# Redesigning a Minibinder Against a Phosphoribosyltransferase Domain-Containing Protein

The target is a phosphoribosyltransferase domain-containing protein from *Hymenobacter*.

Target sequence: MTAILSDRLSAAFRLTDRLWHLRGDDALLMAVDRGGVPIGSVLARLLGFPLEFLSETEDRIGELPEENAEVAEPANVEDKPSARMGQTLIVVDDGTAAETRLAAALRIARSRQPALLVLALPAALPATTARLRTMADAVIYLQSPPHAKAVEECYEKLPPVTDAEVAEAMRAANP

Starting binder, a minibinder of 80 residues: MIEELAEKLVKGELTPEEEKKLKELAYERGKEAREADDEEKIFEWKAILYAILSPAEEQEKLKQFKNWDEFLNYFRKTIR

Here is the predicted structure of the unmutated complex.
């Protein structure tokens, strides 16, 4: 009952159906960690959205200085006047990223003033979805088993993602 | 016509124009399948899109299948 996702490809393929209604939107997928990149890449290809990899730009997620909006935002906020274009931001991960990293990614995405902010995780622990629900407009997941102690238990296969695989997946998502 | 393009995809014989055509058809027919709530066709059109949009070396692996139906049956078991 616990491990019903075969791998990241299967997870992404199934997750596409939960996000299909967004197709046609001005949207951007934002992968949080390395494990989110293969998932984001499949979603980008099937939904027709570009993909950004947040962790590649170091510091941005785990290092977001705590100054939410008040300190560093003058240039960023001013440099996003078109944030009111109704862009939809879809933050994705395989679910294994630390909750604090997921929260930081959501704060980064929110600072771009999207019309809609979605967190999409194929698997998530119930406590994680509960805590992050207030930070996004929607939290979408395929599995949230109450007995799992780690998200990895929801996958039959979840191998480490190599640098080469990240580069290839990003190229496939943004040809 | 669509069956012909899918077979060319498996054989690695699509031209860029045929690939663009197949992609457009897959989106159109996928929309029709979703409106009809036809889960089997929805999966098939997603599989076509995934295959077309895969990198060349992943597309090369399609050649191990005899035809599109053989790939689709394999893929359906894999994604579950």
């Amino acid at each position: 009952m616990t491990a019903i996702l075969s791998d990241r490809l299967s997870a992404a393929f199934r997750l596409t159906d939960r996000l299909w209604h967004l197709r046609g939107d001005d949207a951007l997928l934002m992968a949080v960690d390395r494990g989110g990149v293969p998932i984001g890449s499949v979603l980008a290809r099937l939904l027709g959205f570009p993909l950004e990899f947040l962790s590649e730009t170091e510091d941005r997620i785990g290092e977001l200085p705590e100054e939410n909006a008040e300190v560093a935002e003058p240039a960023n906020v001013e440099d996003k006047p078109s944030a009111r274009m109704g862009q939809t931001l879809i933050v994705v991960d395989d679910g294994t990223a630390a909750e604090t990293r997921l929260a930081a990614a959501l704060r980064i995405a929110r600072s771009r003033q999207p019309a809609l902010l979605v967190l999409a995780l194929p698997a998530a622990l119930p406590a994680t979805t509960a805590r992050l629900r207030t930070m996004a407009d929607a939290v979408i997941y395929l599995q949230s088993p109450p007995h799992a102690k780690a998200v990895e238990e929801c996958y039959e296969k979840l191998p480490p993602v190599t640098d080469a695989e990240v580069a290839e997946a990003m190229r496939a998502a943004n040809p | 016509m669509i069956e012909e393009l899918a077979e060319k995809l498996v054989k690695g014989e699509l031209t860029p124009e045929e690939e663009k055509k197949l992609k457009e058809l897959a989106y159109e027919r996928g929309k029709e399948a979703r409106e009809a709530d036809d889960e089997e066709k929805i999966f098939e059109w997603k599989a076509i899109l995934y295959a077309i949009l895969s990198p060349a070396e992943e597309q090369e692996k399609l050649k191990q299948f005899k035809n599109w139906d053989e790939f689709l049956n394999y893929f359906r078991k894999t994604i579950r």

The structures and the changes in binding described here are a computational model's predictions; none of them was measured.

## Arginine 34 to aspartate, with leucine 53 to glutamate

Note on arginine 34 to aspartate plus leucine 53 to glutamate: predicted binding goes down. In the starting design, Arg34 on the binder's second helix forms a salt bridge with the target's Asp17 and packs against its Trp20. Asp34 keeps only the Trp20 contact. On the third helix, residue 53 rests on the target's Arg45 both before and after. The binder's Lys46 gains a hydrogen bond to Thr16 and packing on Trp20, and its Tyr50 reaches Arg45, but these gains do not rescue the variant. A likely factor is charge, since Asp34 places a negative group near the negative Asp17. The two mutations came together, so their shares cannot be separated. The starting design remains the working design.

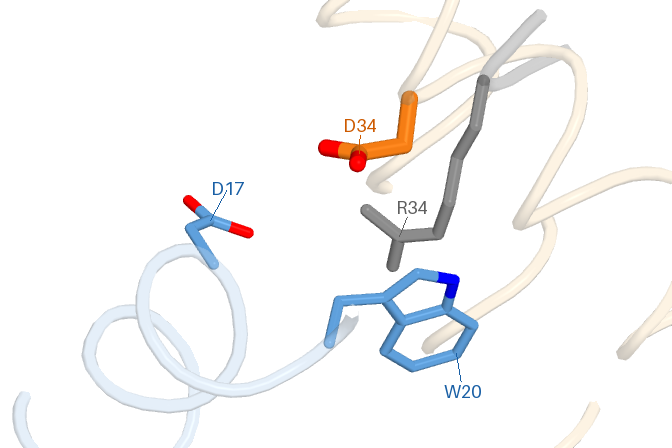
Arginine 34 to aspartate, with the old side chain in gray, the new one in orange, and the target's Asp17 and Trp20 in blue. Dashes in these pictures mark polar contacts in a single prediction; some don't hold up in repeat predictions, and the text doesn't count them.

## Proline 55 to tyrosine, with isoleucine 79 to threonine

In silico, the affinity of the variant with proline 55 to tyrosine and isoleucine 79 to threonine declines relative to the working design. Pro55, in a loop, packs on the target's Ala172, while Tyr55 finds no lasting partner. Ile79, in the loop near the binder's end, covers the target's Leu9, Ser10 and Phe13; Thr79 keeps only Phe13. The whole binder also shifts. Arg34 gives up Asp17 and Trp20 for hydrogen bonds to Arg23 and the backbone of Arg45 and for packing on Leu47, and Tyr27 leaves Arg23. One plausible reason is that threonine, smaller and more polar than isoleucine, suits the greasy Leu9 and Phe13 less well. Neither mutation is kept.

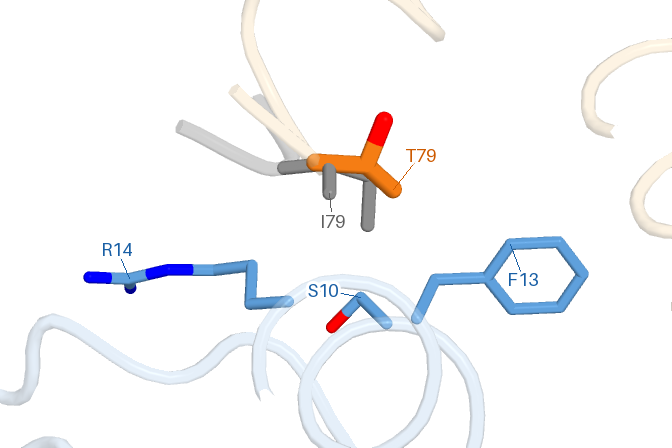
Isoleucine 79 to threonine near the target's Ser10, Phe13 and Arg14, with the old binder laid onto the new pose.

## Lysine 31 to glutamine

If lysine 31 to glutamine is applied to the binder, binding is predicted to go up. Lys31 sits on the second helix and has no steady contact with the target. Gln31 hydrogen-bonds to the target's Trp20, and nearby Tyr27 gains a hydrogen bond to the backbone of Leu46. Because this mutation was made alone, the predicted gain belongs to it. The new hydrogen bond probably contributes: glutamine is polar but uncharged, and here it gives an idle position a partner. Gln31 enters the working design.

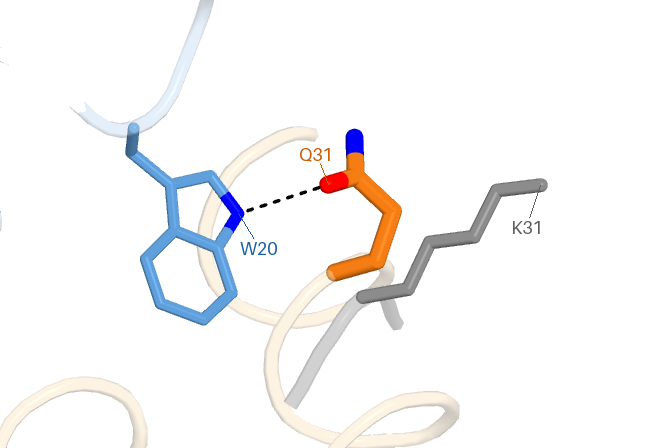
Lysine 31 to glutamine beside the target's Trp20.

## Glycine 30 to alanine, with isoleucine 79 to valine

Once the variant carrying glycine 30 to alanine and isoleucine 79 to valine is considered, binding is expected to decrease relative to the working design, and by a large margin. Gly30, on the second helix, has no steady target contact, whereas Ile79 packs on Leu9, Ser10 and Phe13. For the variant, the model does not settle on a placement it trusts, so the new contacts cannot be read. Both replacements are modest in size, and the contacts do not explain so large a drop or say which mutation causes it. Gly30 and Ile79 stay.

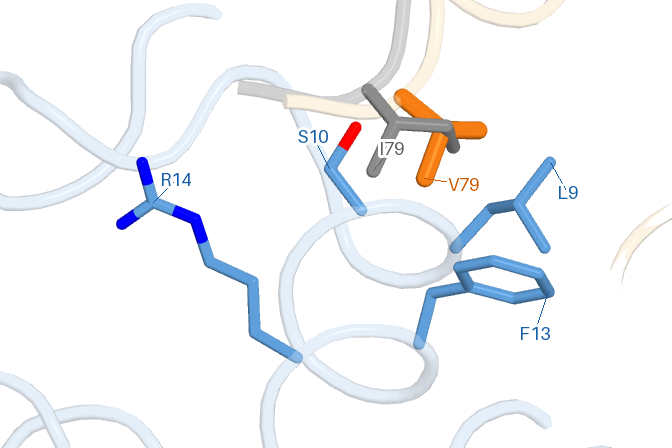
Isoleucine 79 to valine near the target's Leu9, Ser10, Phe13 and Arg14.

## Arginine 34 to tyrosine, with tryptophan 45 to tyrosine

The paired mutation of arginine 34 to tyrosine and tryptophan 45 to tyrosine boosts predicted affinity for the target. Arg34 had a salt bridge with Asp17 and packed on Trp20. Tyr34 replaces the salt bridge with a hydrogen bond to Asp17 and packs on both residues. Residue 45, on the third helix, has no steady target contact in either form. Elsewhere, Lys46 now packs on Leu46 and Tyr50 on Arg45, while Tyr27 loses its hydrogen bond to the backbone of Leu46. Tyrosine may suit position 34 because it offers an aromatic ring to Trp20 and a polar group to Asp17, though the pair was never split. Both tyrosines are carried forward.

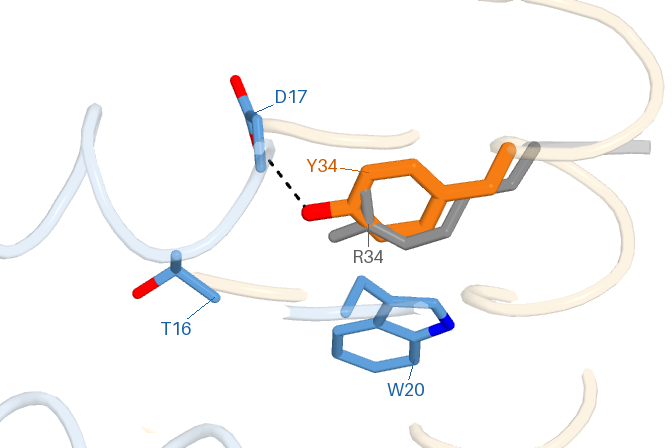
Arginine 34 to tyrosine beside the target's Thr16, Asp17 and Trp20.

## Phenylalanine 43 to isoleucine, with proline 55 to arginine

Note on phenylalanine 43 to isoleucine plus proline 55 to arginine: predicted binding goes down, and far down. Phe43, on the third helix, packs on the target's Phe13, and Pro55 packs on Ala172. The variant has no dependable modelled pose, so what Ile43 and Arg55 touch is unknown. Isoleucine is greasy but lacks an aromatic ring to set against Phe13, which may matter; the effect of Arg55 cannot be told apart from it. The working design is unchanged.

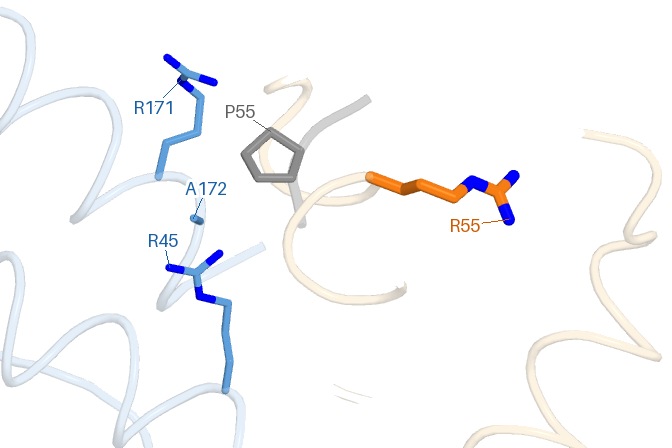
Proline 55 to arginine near the target's Arg45, Arg171 and Ala172, with the variant laid onto the earlier design's pose.

## Isoleucine 79 to tyrosine, with arginine 80 to histidine

In silico, the affinity of the variant with isoleucine 79 to tyrosine and arginine 80 to histidine falls far below that of the working design. Tyr79 still packs on Leu9, Ser10 and Phe13, as Ile79 did. The visible loss is next door. Arg80 packs on the target's Ser6, makes backbone hydrogen bonds to Ser10 and Arg14, and forms a salt bridge with Glu156; His80 has only a glancing contact with Arg14. Losing the charge pairing with Glu156 is a probable cause, although the bulkier Tyr79 may also do harm. Ile79 and Arg80 are retained.

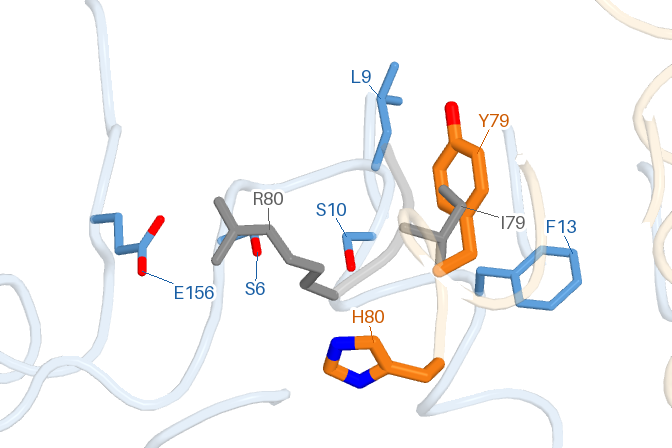
Isoleucine 79 to tyrosine and arginine 80 to histidine near the target's Ser6, Leu9, Ser10, Phe13 and Glu156.

## Tyrosine 27 to glutamate, with tyrosine 34 to lysine

If tyrosine 27 to glutamate and tyrosine 34 to lysine are applied to the binder, binding is predicted to go down sharply. In the working design, Tyr27 packs on Arg23 and hydrogen-bonds to the backbone of Arg45. Glu27 forms a salt bridge with Arg23 instead. Lys34 still packs on Trp20 but loses both of Tyr34's contacts with Asp17. Gln31 also loses its hydrogen bond to Trp20, while Lys46 exchanges packing on Thr16 for a hydrogen bond to it and packs on Trp20. The new salt bridge evidently does not compensate, perhaps because two aromatic side chains disappear at once. Both tyrosines stay.

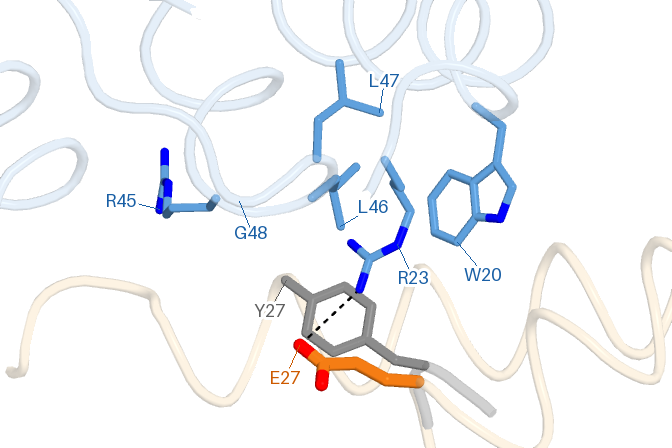
Tyrosine 27 to glutamate near the target's Trp20, Arg23, Arg45, Leu46, Leu47 and Gly48.

## Isoleucine 42 to tyrosine, with phenylalanine 43 to tryptophan

Once the variant with isoleucine 42 to tyrosine and phenylalanine 43 to tryptophan is considered, binding is expected to decrease greatly relative to the working design. Ile42 only grazes the target's Asp17, and Phe43 packs on Phe13. The model gives no trustworthy pose for the variant, so its contacts are unknown. Trp43 is still aromatic, so losing the ring cannot be the explanation here; the added bulk of both new side chains may be. Neither mutation is adopted.

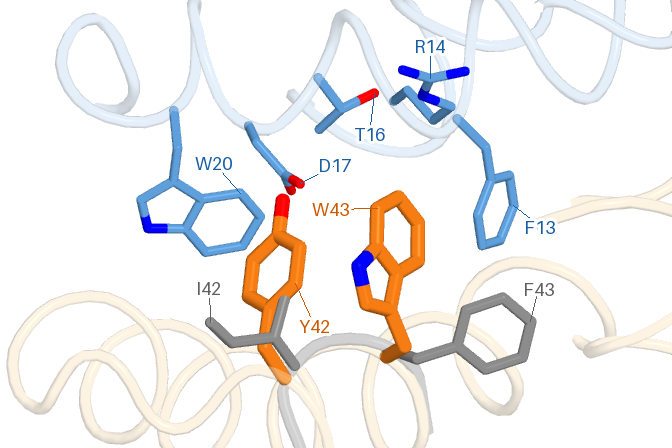
Isoleucine 42 to tyrosine and phenylalanine 43 to tryptophan near the target's Phe13, Arg14, Thr16, Asp17 and Trp20, with the variant laid onto the earlier design's pose.

## Isoleucine 79 to methionine

The isoleucine 79 to methionine mutation compromises predicted affinity for the target. Met79 packs on the same three residues as Ile79: Leu9, Ser10 and Phe13. The one recorded loss is the backbone hydrogen bond from the neighboring Arg80 to Ser10. This mutation stands alone, so the decline is its own. Methionine is greasy too, but longer and more flexible, which may make it a poorer fit. Ile79 remains.

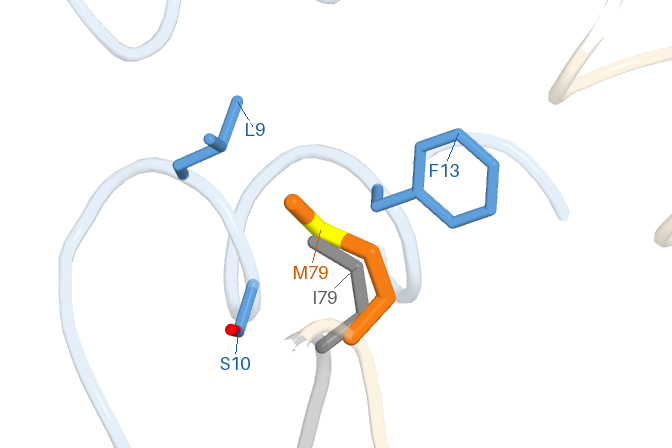
Isoleucine 79 to methionine against the target's Leu9, Ser10 and Phe13.

## Lysine 46 to arginine, with arginine 80 to glutamate

Note on lysine 46 to arginine plus arginine 80 to glutamate: predicted binding goes down by a large amount. Lys46, on the third helix, forms a salt bridge with Asp17, hydrogen-bonds to the backbone of Phe13, and packs on Phe13, Thr16 and Leu46. Arg46 keeps the salt bridge but loses the hydrogen bond and exchanges Leu46 for Trp20. Glu80 loses the salt bridge with Glu156, leaving a backbone hydrogen bond to Ser6. Tyr34 also loses Asp17, and the backbone hydrogen bond to Ser10 passes from Thr78 to Ile79. Reversing the charge opposite Glu156 is a likely contributor, but the mutations are not separated. The working design keeps Lys46 and Arg80.

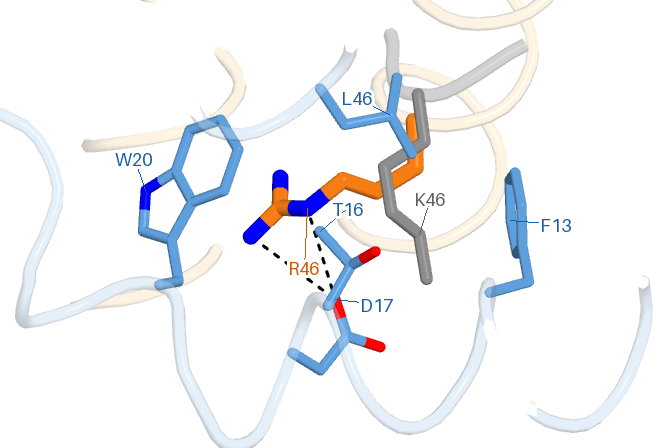
Lysine 46 to arginine near the target's Phe13, Thr16, Asp17, Trp20 and Leu46.

## Glutamine 31 to leucine, with phenylalanine 75 to proline

In silico, the affinity of the variant with glutamine 31 to leucine and phenylalanine 75 to proline declines severely relative to the working design. Gln31 hydrogen-bonds to Trp20, and Phe75, on the fifth helix, packs on Leu9 and Phe13. No reliable pose emerges for the variant. Leucine cannot make glutamine's side-chain hydrogen bond, and proline tends to disrupt helices, so either change could plausibly hurt. Gln31 and Phe75 stay.

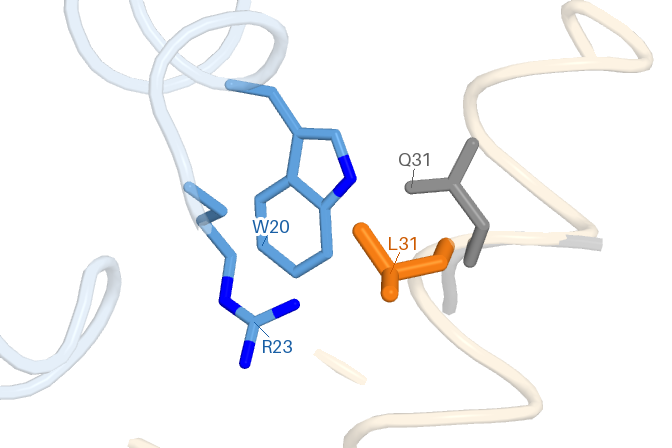
Glutamine 31 to leucine near the target's Trp20 and Arg23, with the variant laid onto the earlier design's pose.

## Lysine 46 to asparagine, with tyrosine 50 to lysine

If lysine 46 to asparagine and tyrosine 50 to lysine are applied to the binder, binding is predicted to go far down. The binder takes up a different pose. Asn46 hydrogen-bonds to His21 and the backbone of Asp17, and packs on Trp20 and His21. Tyr50 had packed on Leu9, Phe13, Val42 and Arg45; Lys50 instead packs on His21, hydrogen-bonds to the backbone of Arg23 and forms a salt bridge with Asp25. A charged lysine is probably a poor substitute for an aromatic ring among Leu9, Phe13 and Val42, and asparagine lacks the charge to pair with Asp17. Neither mutation is kept.

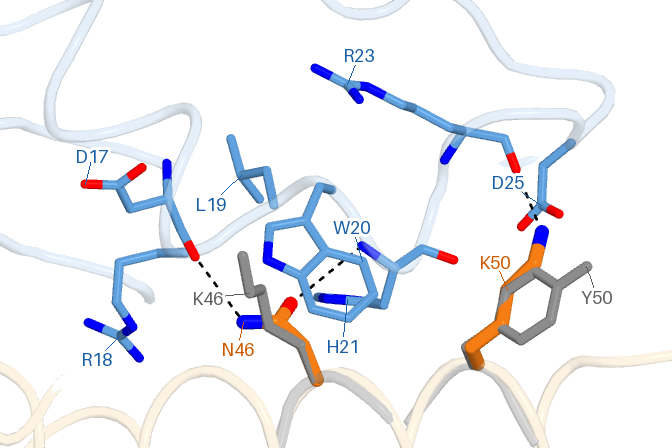
Lysine 46 to asparagine and tyrosine 50 to lysine near the target's Asp17, Arg18, Leu19, Trp20, His21, Arg23 and Asp25, with the old binder laid onto the new pose.

## Leucine 49 to glycine, with phenylalanine 75 to tyrosine

Once the variant with leucine 49 to glycine and phenylalanine 75 to tyrosine is considered, binding is expected to decrease heavily relative to the working design. Leu49, on the third helix, lightly brushes Leu46, and Phe75 packs on Leu9 and Phe13. The variant's pose is too uncertain to interpret. Glycine tends to loosen helices, which may contribute, while Tyr75 adds a polar group beside greasy residues; the pair does not reveal which matters more. Leu49 and Phe75 are retained.

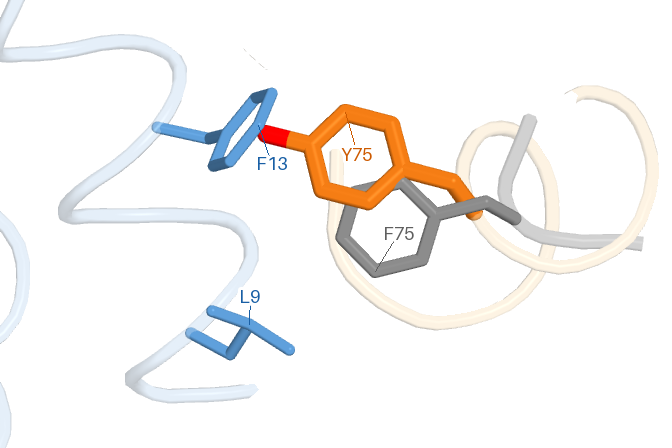
Phenylalanine 75 to tyrosine near the target's Leu9 and Phe13, with the variant laid onto the earlier design's pose.

## Leucine 53 to isoleucine, with proline 55 to tryptophan

The paired mutation of leucine 53 to isoleucine and proline 55 to tryptophan strongly compromises predicted affinity for the target. Leu53 packs on Arg45 alone, whereas Ile53 packs on Phe13, Val42, Arg45 and Leu46. Trp55, however, has no lasting contact in place of Pro55's packing on Ala172, and the binder adopts a different pose. The extra contacts at residue 53 do not account for the decline, whose cause stays open. The working design keeps Leu53 and Pro55.

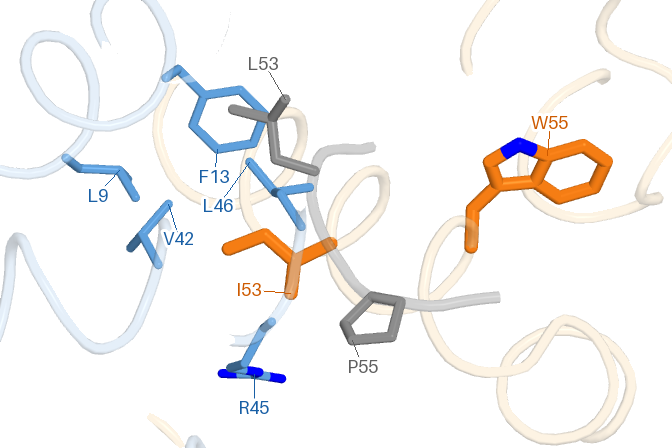
Leucine 53 to isoleucine and proline 55 to tryptophan near the target's Leu9, Phe13, Val42, Arg45 and Leu46, with the old binder laid onto the new pose.

## Lysine 20 to glutamate, with isoleucine 79 to valine

Note on lysine 20 to glutamate plus isoleucine 79 to valine: predicted binding goes up. Residue 20, on the second helix, has no steady target contact as lysine or as glutamate. Val79 packs on Leu9, Ser10 and Phe13 just as Ile79 did, and the backbone hydrogen bond from Thr78 to Ser10 is lost. The contacts therefore do not explain the gain. They do show that valine, slightly smaller but still greasy, can hold this patch, even though it was part of the failed pairing with Ala30. Glu20 and Val79 join the working design.

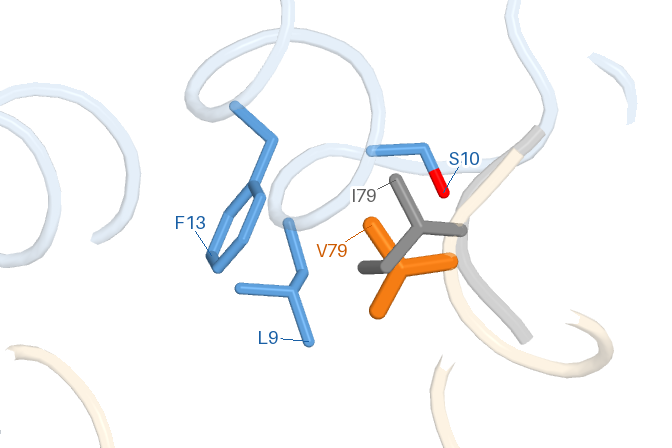
Isoleucine 79 to valine against the target's Leu9, Ser10 and Phe13.

## Alanine 47 to leucine, with leucine 53 to aspartate

In silico, the affinity of the variant with alanine 47 to leucine and leucine 53 to aspartate drops far below that of the working design. Residue 47, on the third helix, makes only slight contact with Phe13 in either form. Asp53 still packs on Arg45, but no salt bridge is modelled despite the opposite charges. Tyr27 loses its hydrogen bond to the backbone of Arg45. That loss may contribute, though it hardly seems enough for so large a drop. Ala47 and Leu53 stay.

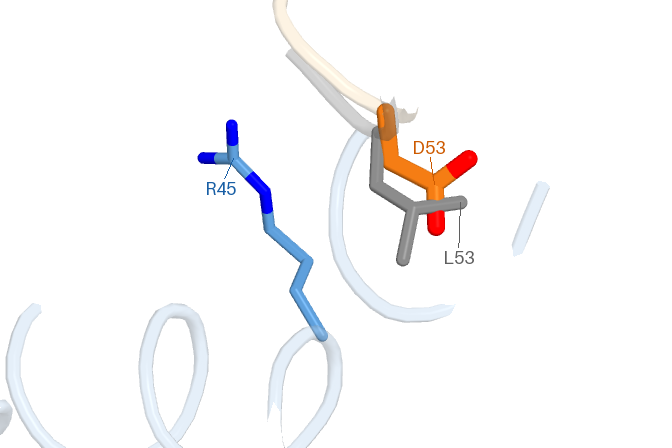
Leucine 53 to aspartate beside the target's Arg45.

## The resulting design

The best design carries glutamate 20, glutamine 31, tyrosine 34, tyrosine 45 and valine 79. Its predicted binding is far better than that of the starting design, and its modelled interface is confident.

Final binder sequence: MIEELAEKLVKGELTPEEEEKLKELAYERGQEAYEADDEEKIFEYKAILYAILSPAEEQEKLKQFKNWDEFLNYFRKTVR

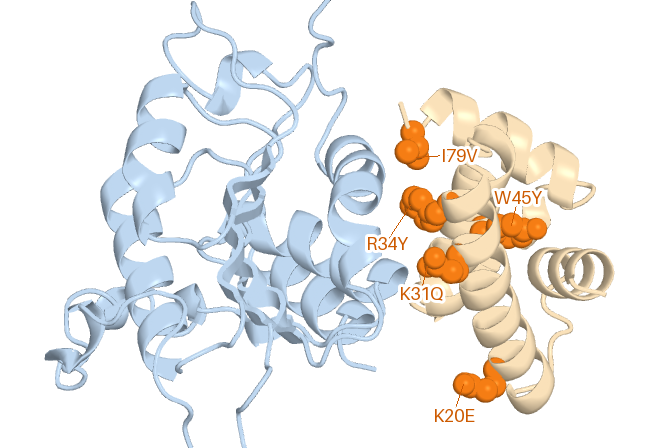
The whole final complex, with the target in pale blue, the binder in pale orange, and the side chains that differ from the start as orange spheres.

## What this target wants from a binder

The predictions favor a greasy, largely aromatic center. Phe43, Tyr50 and Phe75 gather around the target's Phe13, with Leu9 and Val42 close by. Every replacement tried at these positions did badly, even aromatic ones at 43 and 75, but always with a partner mutation, so the blame is shared. Position 79 calls for a compact, greasy side chain: valine appears in the best design, while methionine, tested alone, lowers predicted binding.

Around this center, polar groups need matching partners. Tyrosine is favored at 34, beside Asp17 and Trp20; aspartate and lysine there belonged to losing pairs. Glutamine at 31, facing Trp20, has the clearest support because it was tested alone. Lys46 pairs with Asp17 and Arg80 with Glu156, and every variant that replaced either one fell far behind. Tyr27 is best left in place on present evidence.

At the edge, the predictions favor keeping Leu53 against Arg45 and Pro55 against Ala172, since no substitute at either position appeared in a winning variant. Things to avoid are negative charge near Asp17 or Glu156, and proline or glycine placed within the contacting helices, though the last point rests on paired mutations. One question remains untested: the binder's Glu58 lies near the target's Glu168, a pairing of like charges that a future variant could examine.